Antibody variants against a SprT-like family protein

The target was a SprT-like family protein from Nitrososphaerota, possibly a single domain of it: MKRELNDIFKAYIVQLIIDKKTEKAIESLSQFYEIRPPDIVVGTIKGKRRTVYAVYVHRESRIYCINSEIFYNPFIIMHEFYHHLRTTAGVHKGSEKHANMYARDFIDAYKTIINVGQKHEDA

The starting binder was an antibody Fv with heavy and light variable domains: VH: EVQLVQSGAEVKKPGASVKVSCKASGYLFEYYTYHWVRQAPGQGLEWIGGIDPLTGKAIYRRKFQGRVTMTADTSTSTVYMELSSLRSEDTAVYYCARERMGALKYWGQGTLVTVSS VL: DVQVTQSPSSLSASVGDRVTITCRSSQSLVDRYDDNQLSWYLHKPGKAPQLLIYEASYRASGVPDRFSGSGSGTDFTLTISSLQPEDFATYYCMQSLEDPYTFGQGTKVEIK

A model of the two together, with the target as the first chain:
């Protein structure tokens, strides 16, 4: 039994973000890891190109999202949370590759759980 | 503050069974995995198995397969380990532990199980 | 099953000495996130084991700076930079990459 998170918990976190409860999702996930939750805000990302949708700023312990669409995007939120997790647990923010893998794991868990439920209801 | 509180010491005869409980404090009980580790006198630490309370799935070290059962009760935030067909070599201190980030961070106080004639 | 082997089985040292303990795995402990699934524990008679190091190199909360972990893949080291009287204990490595989790046989550290 080696997995730290299971798929049902990952799906729960994604569902919270879809339900526009991003701050609760971040709090619940931070509580699970026993780390201080990052702040998350919608705001102008100073010094970044307009194509940057979100960024984790470790000195502020904060995730900036360019707009509310991004603030409620589960993939982008999980990607930036991974940088917070690695920065808080270590001396570096982790790689973009691993941040994408982390985010995809959450999305895939959600899809698996929802697809099982839809197959049951459709039958 | 996470605490794991185990049931008290047990004295058993060979062939009997023992069931040790481990009550976890805190929240998100069912989203963590719980593990059982023992130490027999003069021996090192030995992993027995682990359980995922959310699914009820347990995995056991092969030498215990068929003699050990791990269960969880989410309503009481308690995990259990039952070891049957006890032998004298099962005399040990039994620990429960909660995993965090691939390591066993939180440990119960231990339960001494003595198997003697 | 993944086997982990510690060296030495025991050692004697004086307060202030630098102590190193090695752990060797029968296969790589690197996971899909490139993290090493190896942890180190301190165990004293009559007490529960205490986590010192997780993911090969990260100190657990409250663990003194004198404890450090290093290594990757199959070879890992626990270092105590300046041994203190309270560091009398048996030390264990554990792999958690694959089930079953497996402990090393332990290293008993005795103070002269």
């Amino acid at each position: 039994m080696k997995r730290e998170l299971n798929d049902i918990f990952k799906a729960y976190i994604v569902q919270l973000i879809i339900d526009k409860k991003t701050e609760k999702a971040i709090e619940s996930l931070s509580q699970f890891y026993e780390i201080r939750p990052p702040d998350i805000v919608v705001g102008t990302i100073k010094g970044k190109r307009r194509t940057v949708y979100a960024v984790y700023v470790h000195r502020e312990s904060r995730i900036y999202c360019i707009n509310s669409e991004i603030f409620y995007n589960p993939f982008i939120i999980m990607h930036e949370f991974y940088h917070h997790l690695r920065t808080t647990a270590g001396v570096h923010k982790g790689s973009e590759k691993h941040a994408n893998m982390y985010a995809r794991d959450f999305i895939d868990a959600y899809k698996t759980i929802i697809n099982v439920g839809q197959k049951h209801e459709d039958a | 503050e996470v605490q794991l509180v185990q049931s008290g010491a047990e004295v058993k005869k060979p062939g009997a069974s023992v069931k040790v409980s481990c009550k976890a404090s805190g929240y998100l009980f069912e989203y963590y995995t719980y593990h059982w580790v023992r130490q027999a006198p003069g021996q090192g630490l030995e992993w027995i198995g682990g359980i995922d309370p959310l699914t009820g799935k347990a995995i056991y070290r092969r030498k215990f397969q068929g003699r050990v059962t791990m269960t969880a009760d989410t309503s009481t935030s308690t995990v259990y380990m039952e070891l049957s067909s006890l032998r004298s070599e099962d005399t040990a201190v039994y620990y429960c532990a909660r995993e965090r980030m691939g390591a066993l961070k939180y440990w119960g106080q231990g339960t001494l199980v003595t198997v003697s004639s | 099953d993944v086997q982990v082997t510690q060296s030495p089985s025991s050692l004697s040292a004086s307060v202030g000495d630098r102590v190193t303990i090695t752990c060797r795995s029968s296969q790589s402990l690197v996971d899909r996130y490139d993290d090493n699934q190896l942890s180190w524990y301190l165990h004293k008679p009559g007490k529960a084991p205490q986590l010192l190091i997780y993911e090969a190199s990260y100190r657990a909360s409250g663990v003194p700076d004198r404890f450090s972990g290093s290594g990757s893949g199959t070879d890992f080291t626990l270092t105590i930079s300046s041994l203190q009287p309270e560091d009398f204990a048996t030390y264990y490595c554990m792999q958690s990459l694959e089930d079953p989790y497996t402990f090393g046989q332990g290293t008993k550290v005795e103070i002269k």

Residues were numbered sequentially along each chain, not by an antibody scheme. All structures and binding outcomes were computer predictions, with nothing measured at the bench.

The site was largely helical. At the outset, heavy CDR-H1 lay against target Phe9, Gln31 and Phe32, while CDR-H3 surrounded target Glu34 with basic side chains and a tyrosine. The light chain faced target Tyr82, Arg86 and the stretch from His98 to Asp105. Both chains met target Met1.

Round 1 made the swap heavy p.Arg98Leu in CDR-H3, where the arginine formed a salt bridge with target Glu34. The variant ranked lower, and the starting sequence remained the working design. No reliable bound structure emerged, but leucine cannot pair with a carboxylate, so the missing charge was a likely cause.

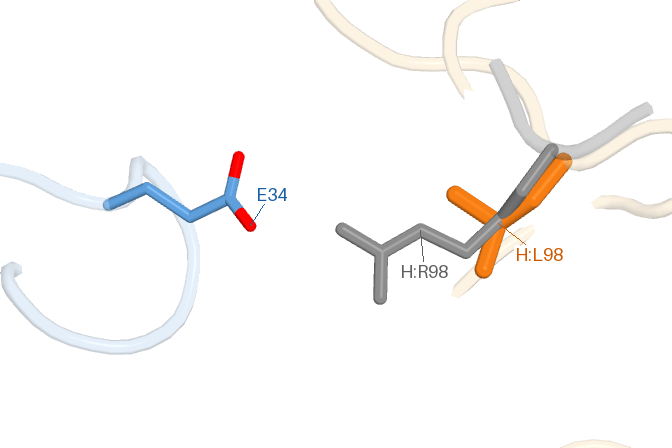
Heavy p.Arg98Leu beside target Glu34, with the old side chain in gray, the new one in orange and the target residue in blue. These views use one predicted model apiece and draw its polar contacts as dashes; only those that persist from model to model count as bonds in the text.

Round 2 combined heavy p.Leu28Ile and heavy p.Thr33Ser in CDR-H1. The leucine had rested on target Phe32, and the threonine on target Met1. Predicted affinity fell, and the pair was dropped. The new contacts were uncertain. Moving a branch point or removing a methyl group could each have loosened the packing, and the two effects could not be separated.

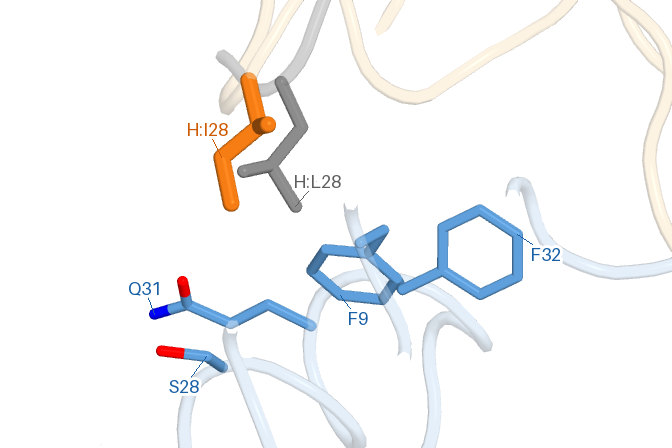
Heavy p.Leu28Ile with target Phe9, Ser28, Gln31 and Phe32.

Round 3 tried heavy p.Leu28Ser alone, again replacing the leucine that touched target Phe32. This was a poorer predicted binder and was set aside. The model could not place it with confidence, though a small, polar serine would probably have covered less of the aromatic ring.

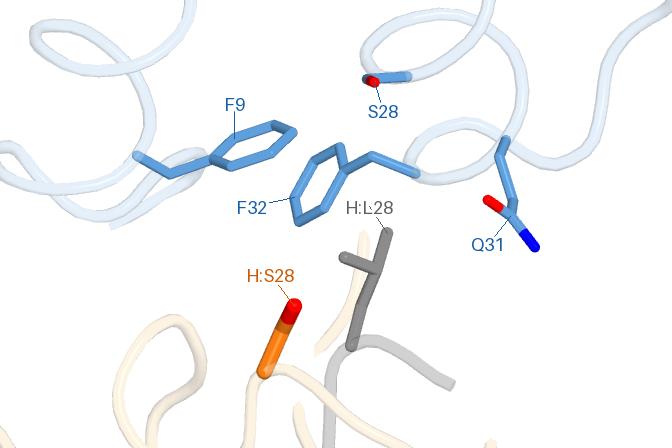
Heavy p.Leu28Ser near target Phe9, Ser28, Gln31 and Phe32.

Round 4 introduced heavy p.Asp52Glu in CDR-H2, where the aspartate lay against target Met1. The variant ranked higher and became the working design. Glutamate kept that contact and added a hydrogen bond to target Asn6, presumably because its extra methylene brought the carboxylate within reach. The gain came even though light Tyr101 lost its packing against target Met1 and its hydrogen bond to the backbone of target Lys2.

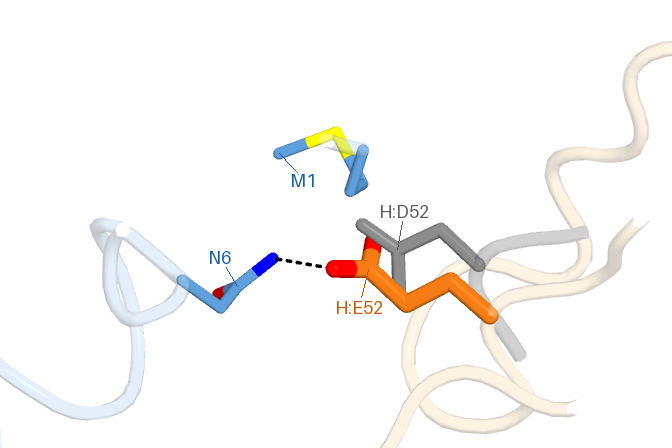
Heavy p.Asp52Glu with target Met1 and Asn6.

Round 5 paired heavy p.Glu52Met with light p.Glu55Gln in CDR-L2. The heavy glutamate had engaged target Met1 and Asn6, while the light one only grazed target Arg86. Predicted affinity fell sharply, and neither swap was kept. There was no dependable structure to inspect. Methionine probably gave up the hydrogen bond, and glutamine removed a charge near an arginine, so either could have contributed.

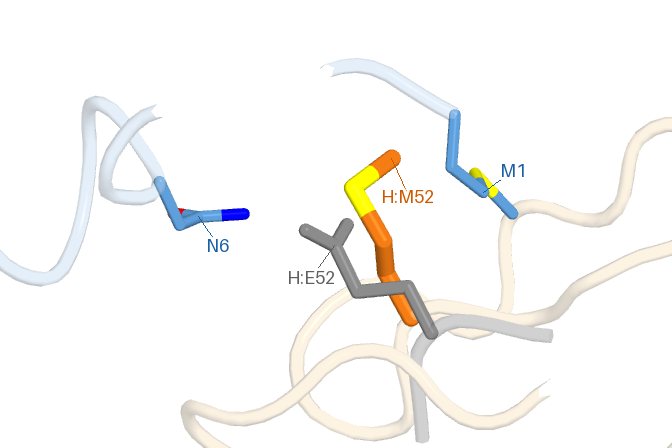
Heavy p.Glu52Met beside target Met1 and Asn6.

Round 6 changed CDR-L1 with light p.Asp34Asn and light p.Gln37Asn. The aspartate had brushed target Lys93 and His98, and the glutamine had leaned on target Arg3. By the model, the variant was far less likely to bind, and it was discarded. Its placement was unresolved. Neutralizing an acid near basic residues and shortening the glutamine were both plausible costs.

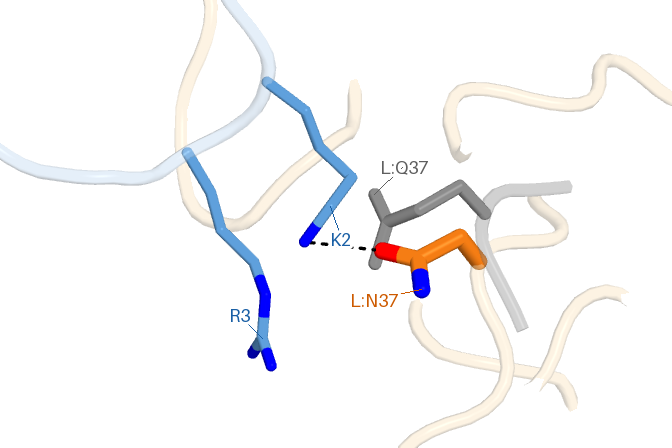
Light p.Gln37Asn with target Lys2 and Arg3.

Round 7 made light p.Asp35Gly in the same loop, replacing an acid that formed salt bridges with target Arg86 and Lys93. It ranked far lower, leaving the working design unchanged. The modelled complex was too uncertain to read, but glycine could supply neither bridge and may also have made the loop more flexible.

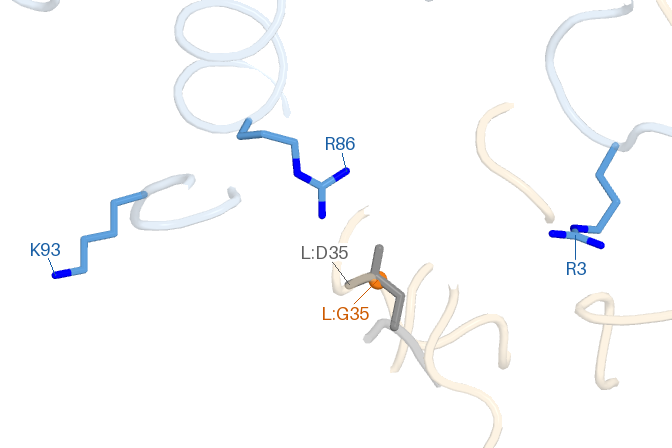
Light p.Asp35Gly among target Arg3, Arg86 and Lys93.

Round 8 tested heavy p.Arg100Leu in CDR-H3. The arginine had hydrogen-bonded to the backbone of target Tyr33 and met target Glu34 through packing and a salt bridge. The result was a far better predicted binder, and it became the working design. Leucine settled against target Phe32, Tyr33 and Glu34, and light Tyr33 gained a backbone hydrogen bond to target His98. Heavy Arg98 and Lys105 were already available to pair with target Glu34, so another positive charge was probably worth less than nonpolar contact with the neighboring aromatic residues.

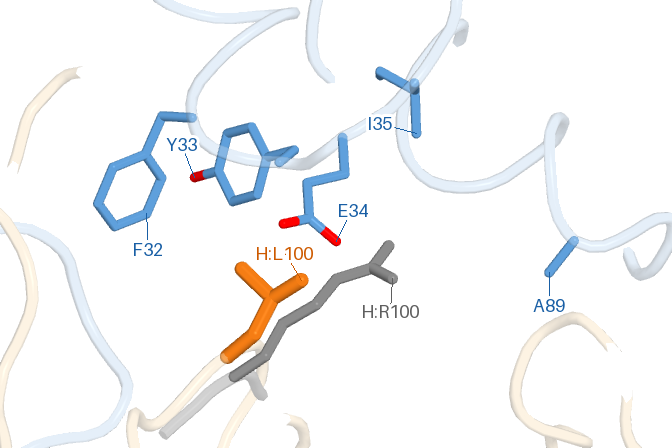
Heavy p.Arg100Leu with target Phe32, Tyr33, Glu34, Ile35 and Ala89.

Round 9 applied heavy p.Arg98Ser to the arginine that still bridged to target Glu34. Predicted affinity fell, so the arginine stayed. Serine made no consistent contact with the target. Since a nonpolar and a small polar replacement had both ranked lower, the position appeared to need the arginine's charge and reach.

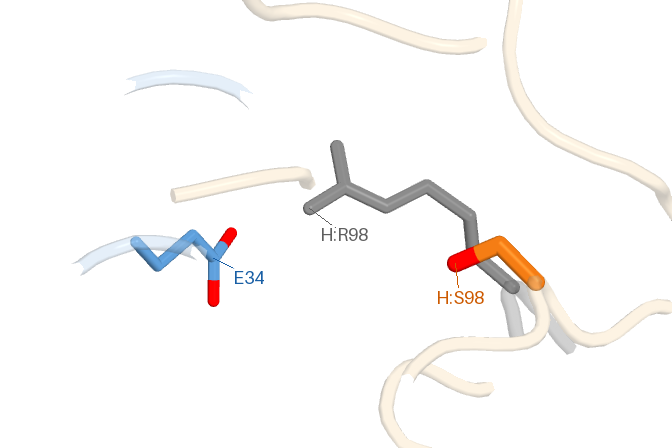
Heavy p.Arg98Ser beside target Glu34.

Round 10 made heavy p.Tyr31Phe in CDR-H1, where the tyrosine sat against target Phe9 and Phe32. The ranking hardly moved, and the swap was not adopted. Phenylalanine kept both contacts, suggesting that the ring did the work and the hydroxyl added little.

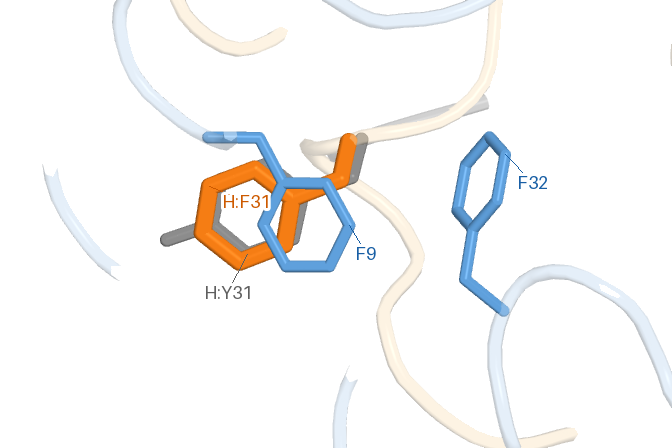
Heavy p.Tyr31Phe with target Phe9 and Phe32.

Round 11 tried heavy p.Leu28Asp, at a leucine that now touched target Gln31 and Phe32. Predicted affinity was about the same, and leucine was retained. Aspartate traded that packing for a hydrogen bond to target Gln31, while heavy Leu54 picked up contact with target Asn6. These gains may have offset the loss in a way that serine had not, although the working design had also changed since round 3.

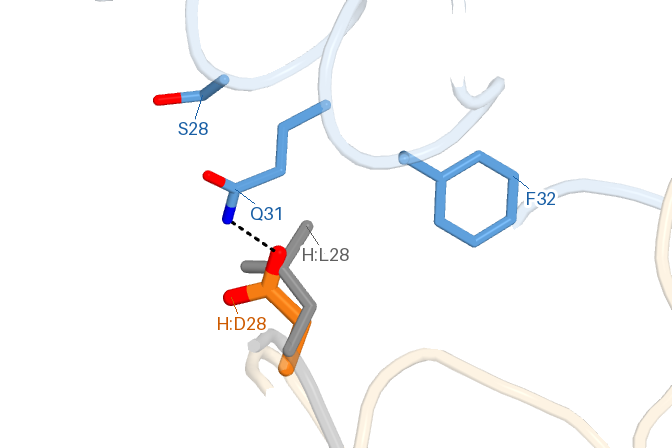
Heavy p.Leu28Asp near target Ser28, Gln31 and Phe32.

Round 12 introduced heavy p.Tyr32Leu in CDR-H1. The tyrosine had both pressed against target Phe32 and hydrogen-bonded to its backbone. The variant was a poorer predicted binder and was not kept. Leucine still touched that residue, but the hydrogen bond was gone, as was the contact between heavy Leu100 and target Phe32. The tyrosine thus seemed to anchor the target backbone and support the packing nearby.

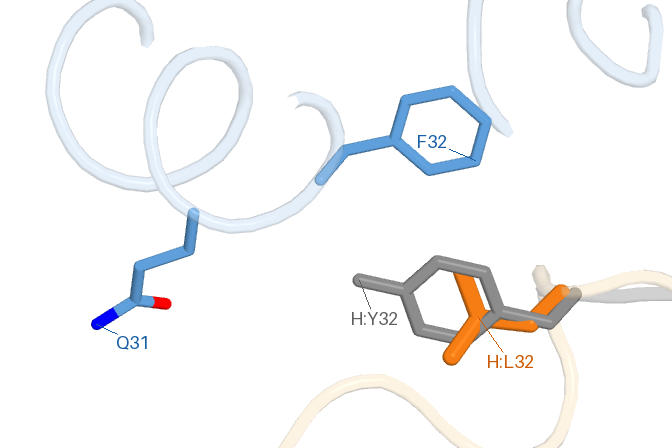
Heavy p.Tyr32Leu with target Gln31 and Phe32.

Round 13 tested light p.Gln37Tyr, where the glutamine lay along target Arg3. By the model, binding was about as likely as before, and the glutamine stayed. Tyrosine made only a glancing contact with target Lys2, which suggested that packing on target Arg3 from this position was not essential.

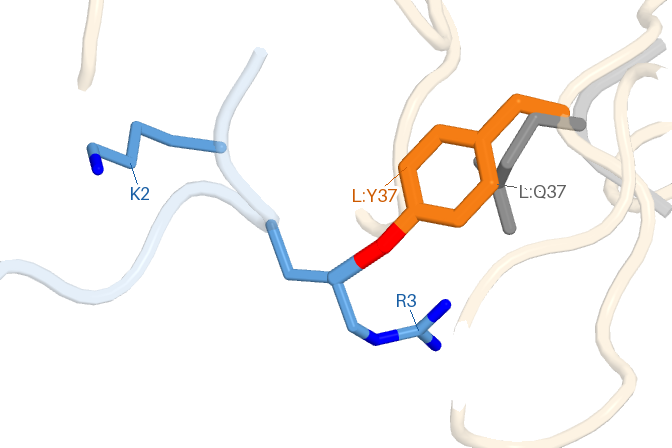
Light p.Gln37Tyr beside target Lys2 and Arg3.

Round 14 combined heavy p.Tyr32Val with light p.Asp34Gln. The tyrosine had held target Phe32 by packing and a backbone hydrogen bond, and the aspartate had touched and hydrogen-bonded to target His98. The pair ranked far lower and was rejected. Each new residue still touched its partner, but neither kept the hydrogen bond. Heavy Tyr31 and Leu100 also came away from target Phe32, and heavy Arg98 lost its bridge to target Glu34, although heavy Tyr27 gained a hydrogen bond to the backbone of target Gln31. This wider disruption probably explained the size of the drop, which could not be assigned to either swap alone.

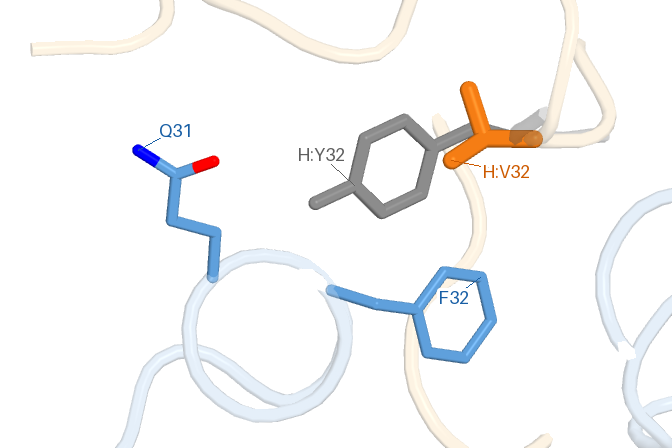
Heavy p.Tyr32Val with target Gln31 and Phe32.

Round 15 paired heavy p.Leu54Ile in CDR-H2 with light p.Tyr58Ile in CDR-L2. The leucine had rested on target Ile8, and the tyrosine on target Val91. Predicted affinity rose, and both swaps entered the working design. Each isoleucine kept its predecessor's partner, so the contacts did not explain the gain. A closer fit against these aliphatic residues was possible, but neither swap was tested alone.

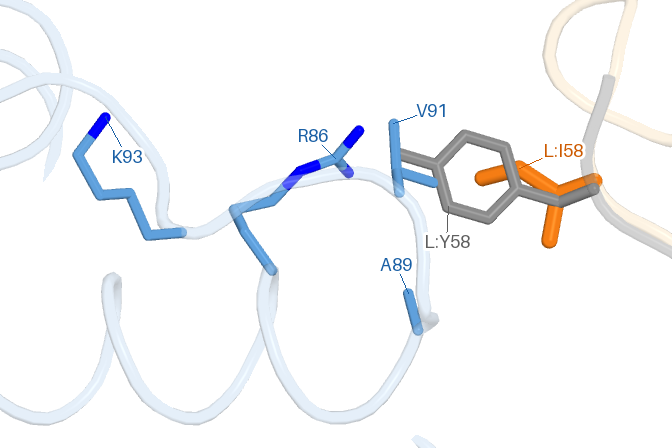
Light p.Tyr58Ile among target Arg86, Ala89, Val91 and Lys93.

Round 16 repeated heavy p.Tyr31Phe in the new working design, where the tyrosine still met target Phe9 and Phe32. The variant ranked about level, and tyrosine remained. Both ring contacts survived, though light Asp99 lost its packing against target Met1. Once more the hydroxyl appeared dispensable.

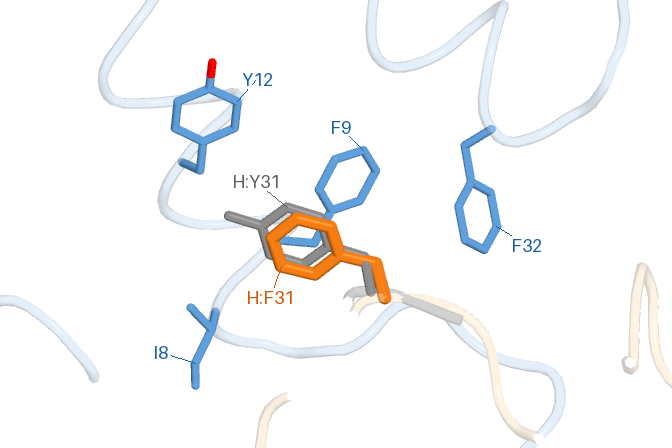
Heavy p.Tyr31Phe with target Ile8, Phe9, Tyr12 and Phe32.

Round 17 joined light p.Tyr54Leu, in the framework, with light p.Ile58Leu. The tyrosine had just reached target Ala89, and the isoleucine had sat against target Val91. Predicted affinity was essentially unchanged, and the pair was not carried forward. Light Leu54 had no lasting target contact, while light Leu58 skimmed target Arg86, Ala89 and Val91. This part of the interface seemed to tolerate looser nonpolar packing.

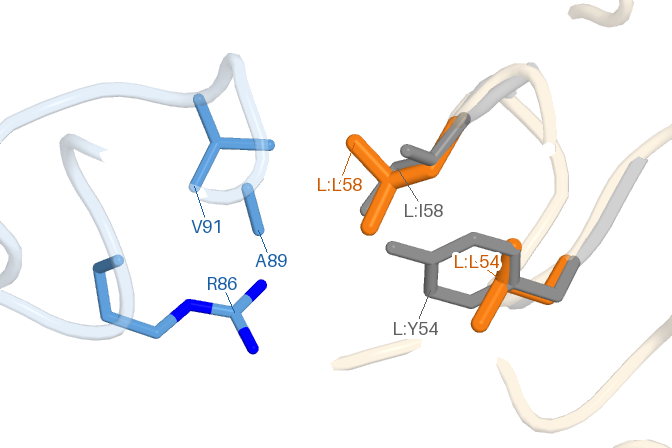
Light p.Ile58Leu and light p.Tyr54Leu near target Arg86, Ala89 and Val91.

The best design overall was that of round 15, carrying heavy p.Asp52Glu, heavy p.Leu54Ile, heavy p.Arg100Leu and light p.Tyr58Ile. It ranked far higher than the start, and its interface was predicted with confidence.

Its sequence was: VH: EVQLVQSGAEVKKPGASVKVSCKASGYLFEYYTYHWVRQAPGQGLEWIGGIEPITGKAIYRRKFQGRVTMTADTSTSTVYMELSSLRSEDTAVYYCARELMGALKYWGQGTLVTVSS VL: DVQVTQSPSSLSASVGDRVTITCRSSQSLVDRYDDNQLSWYLHKPGKAPQLLIYEASIRASGVPDRFSGSGSGTDFTLTISSLQPEDFATYYCMQSLEDPYTFGQGTKVEIK

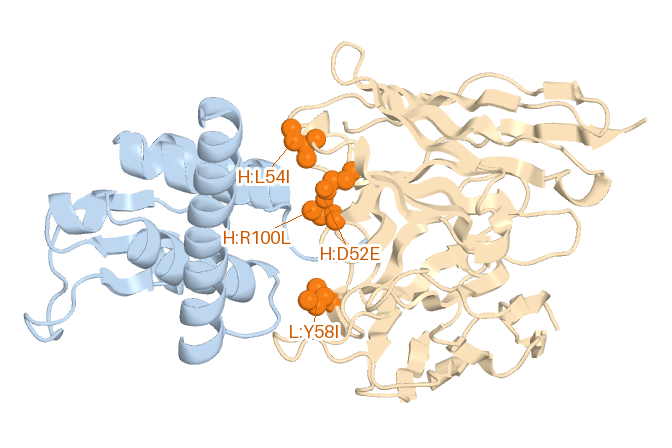
The whole final complex, with the target in pale blue, the binder in pale orange and the side chains that differ from the start as orange spheres.

Taken together, the predictions favored a heavy chain that covered the aromatic patch at target Phe9, Phe32 and Tyr33 while keeping charged partners for target Glu34. That meant an aromatic ring at heavy 31, tyrosine with its backbone hydrogen bond at heavy 32, leucine at heavy 100 and arginine at heavy 98. They also favored glutamate at heavy 52, long enough to reach target Asn6, and, as a pair, isoleucines at heavy 54 and light 58 against target Ile8 and Val91. On the light chain, acids suited the target's basic and polar residues, most clearly light Asp35 opposite target Arg86, and less certainly light Asp34 and Glu55, which changed only alongside other swaps. Light Tyr33 and heavy Lys105 and Tyr106 also contributed modelled contacts but were never varied.

The changes to avoid, by these predictions, were removing the charge at heavy 98 or light 35, putting an aliphatic residue at heavy 32, and shrinking heavy 28 to serine. There was more freedom elsewhere, since aspartate at heavy 28, phenylalanine at heavy 31 and tyrosine at light 37 each left predicted binding about where it had been.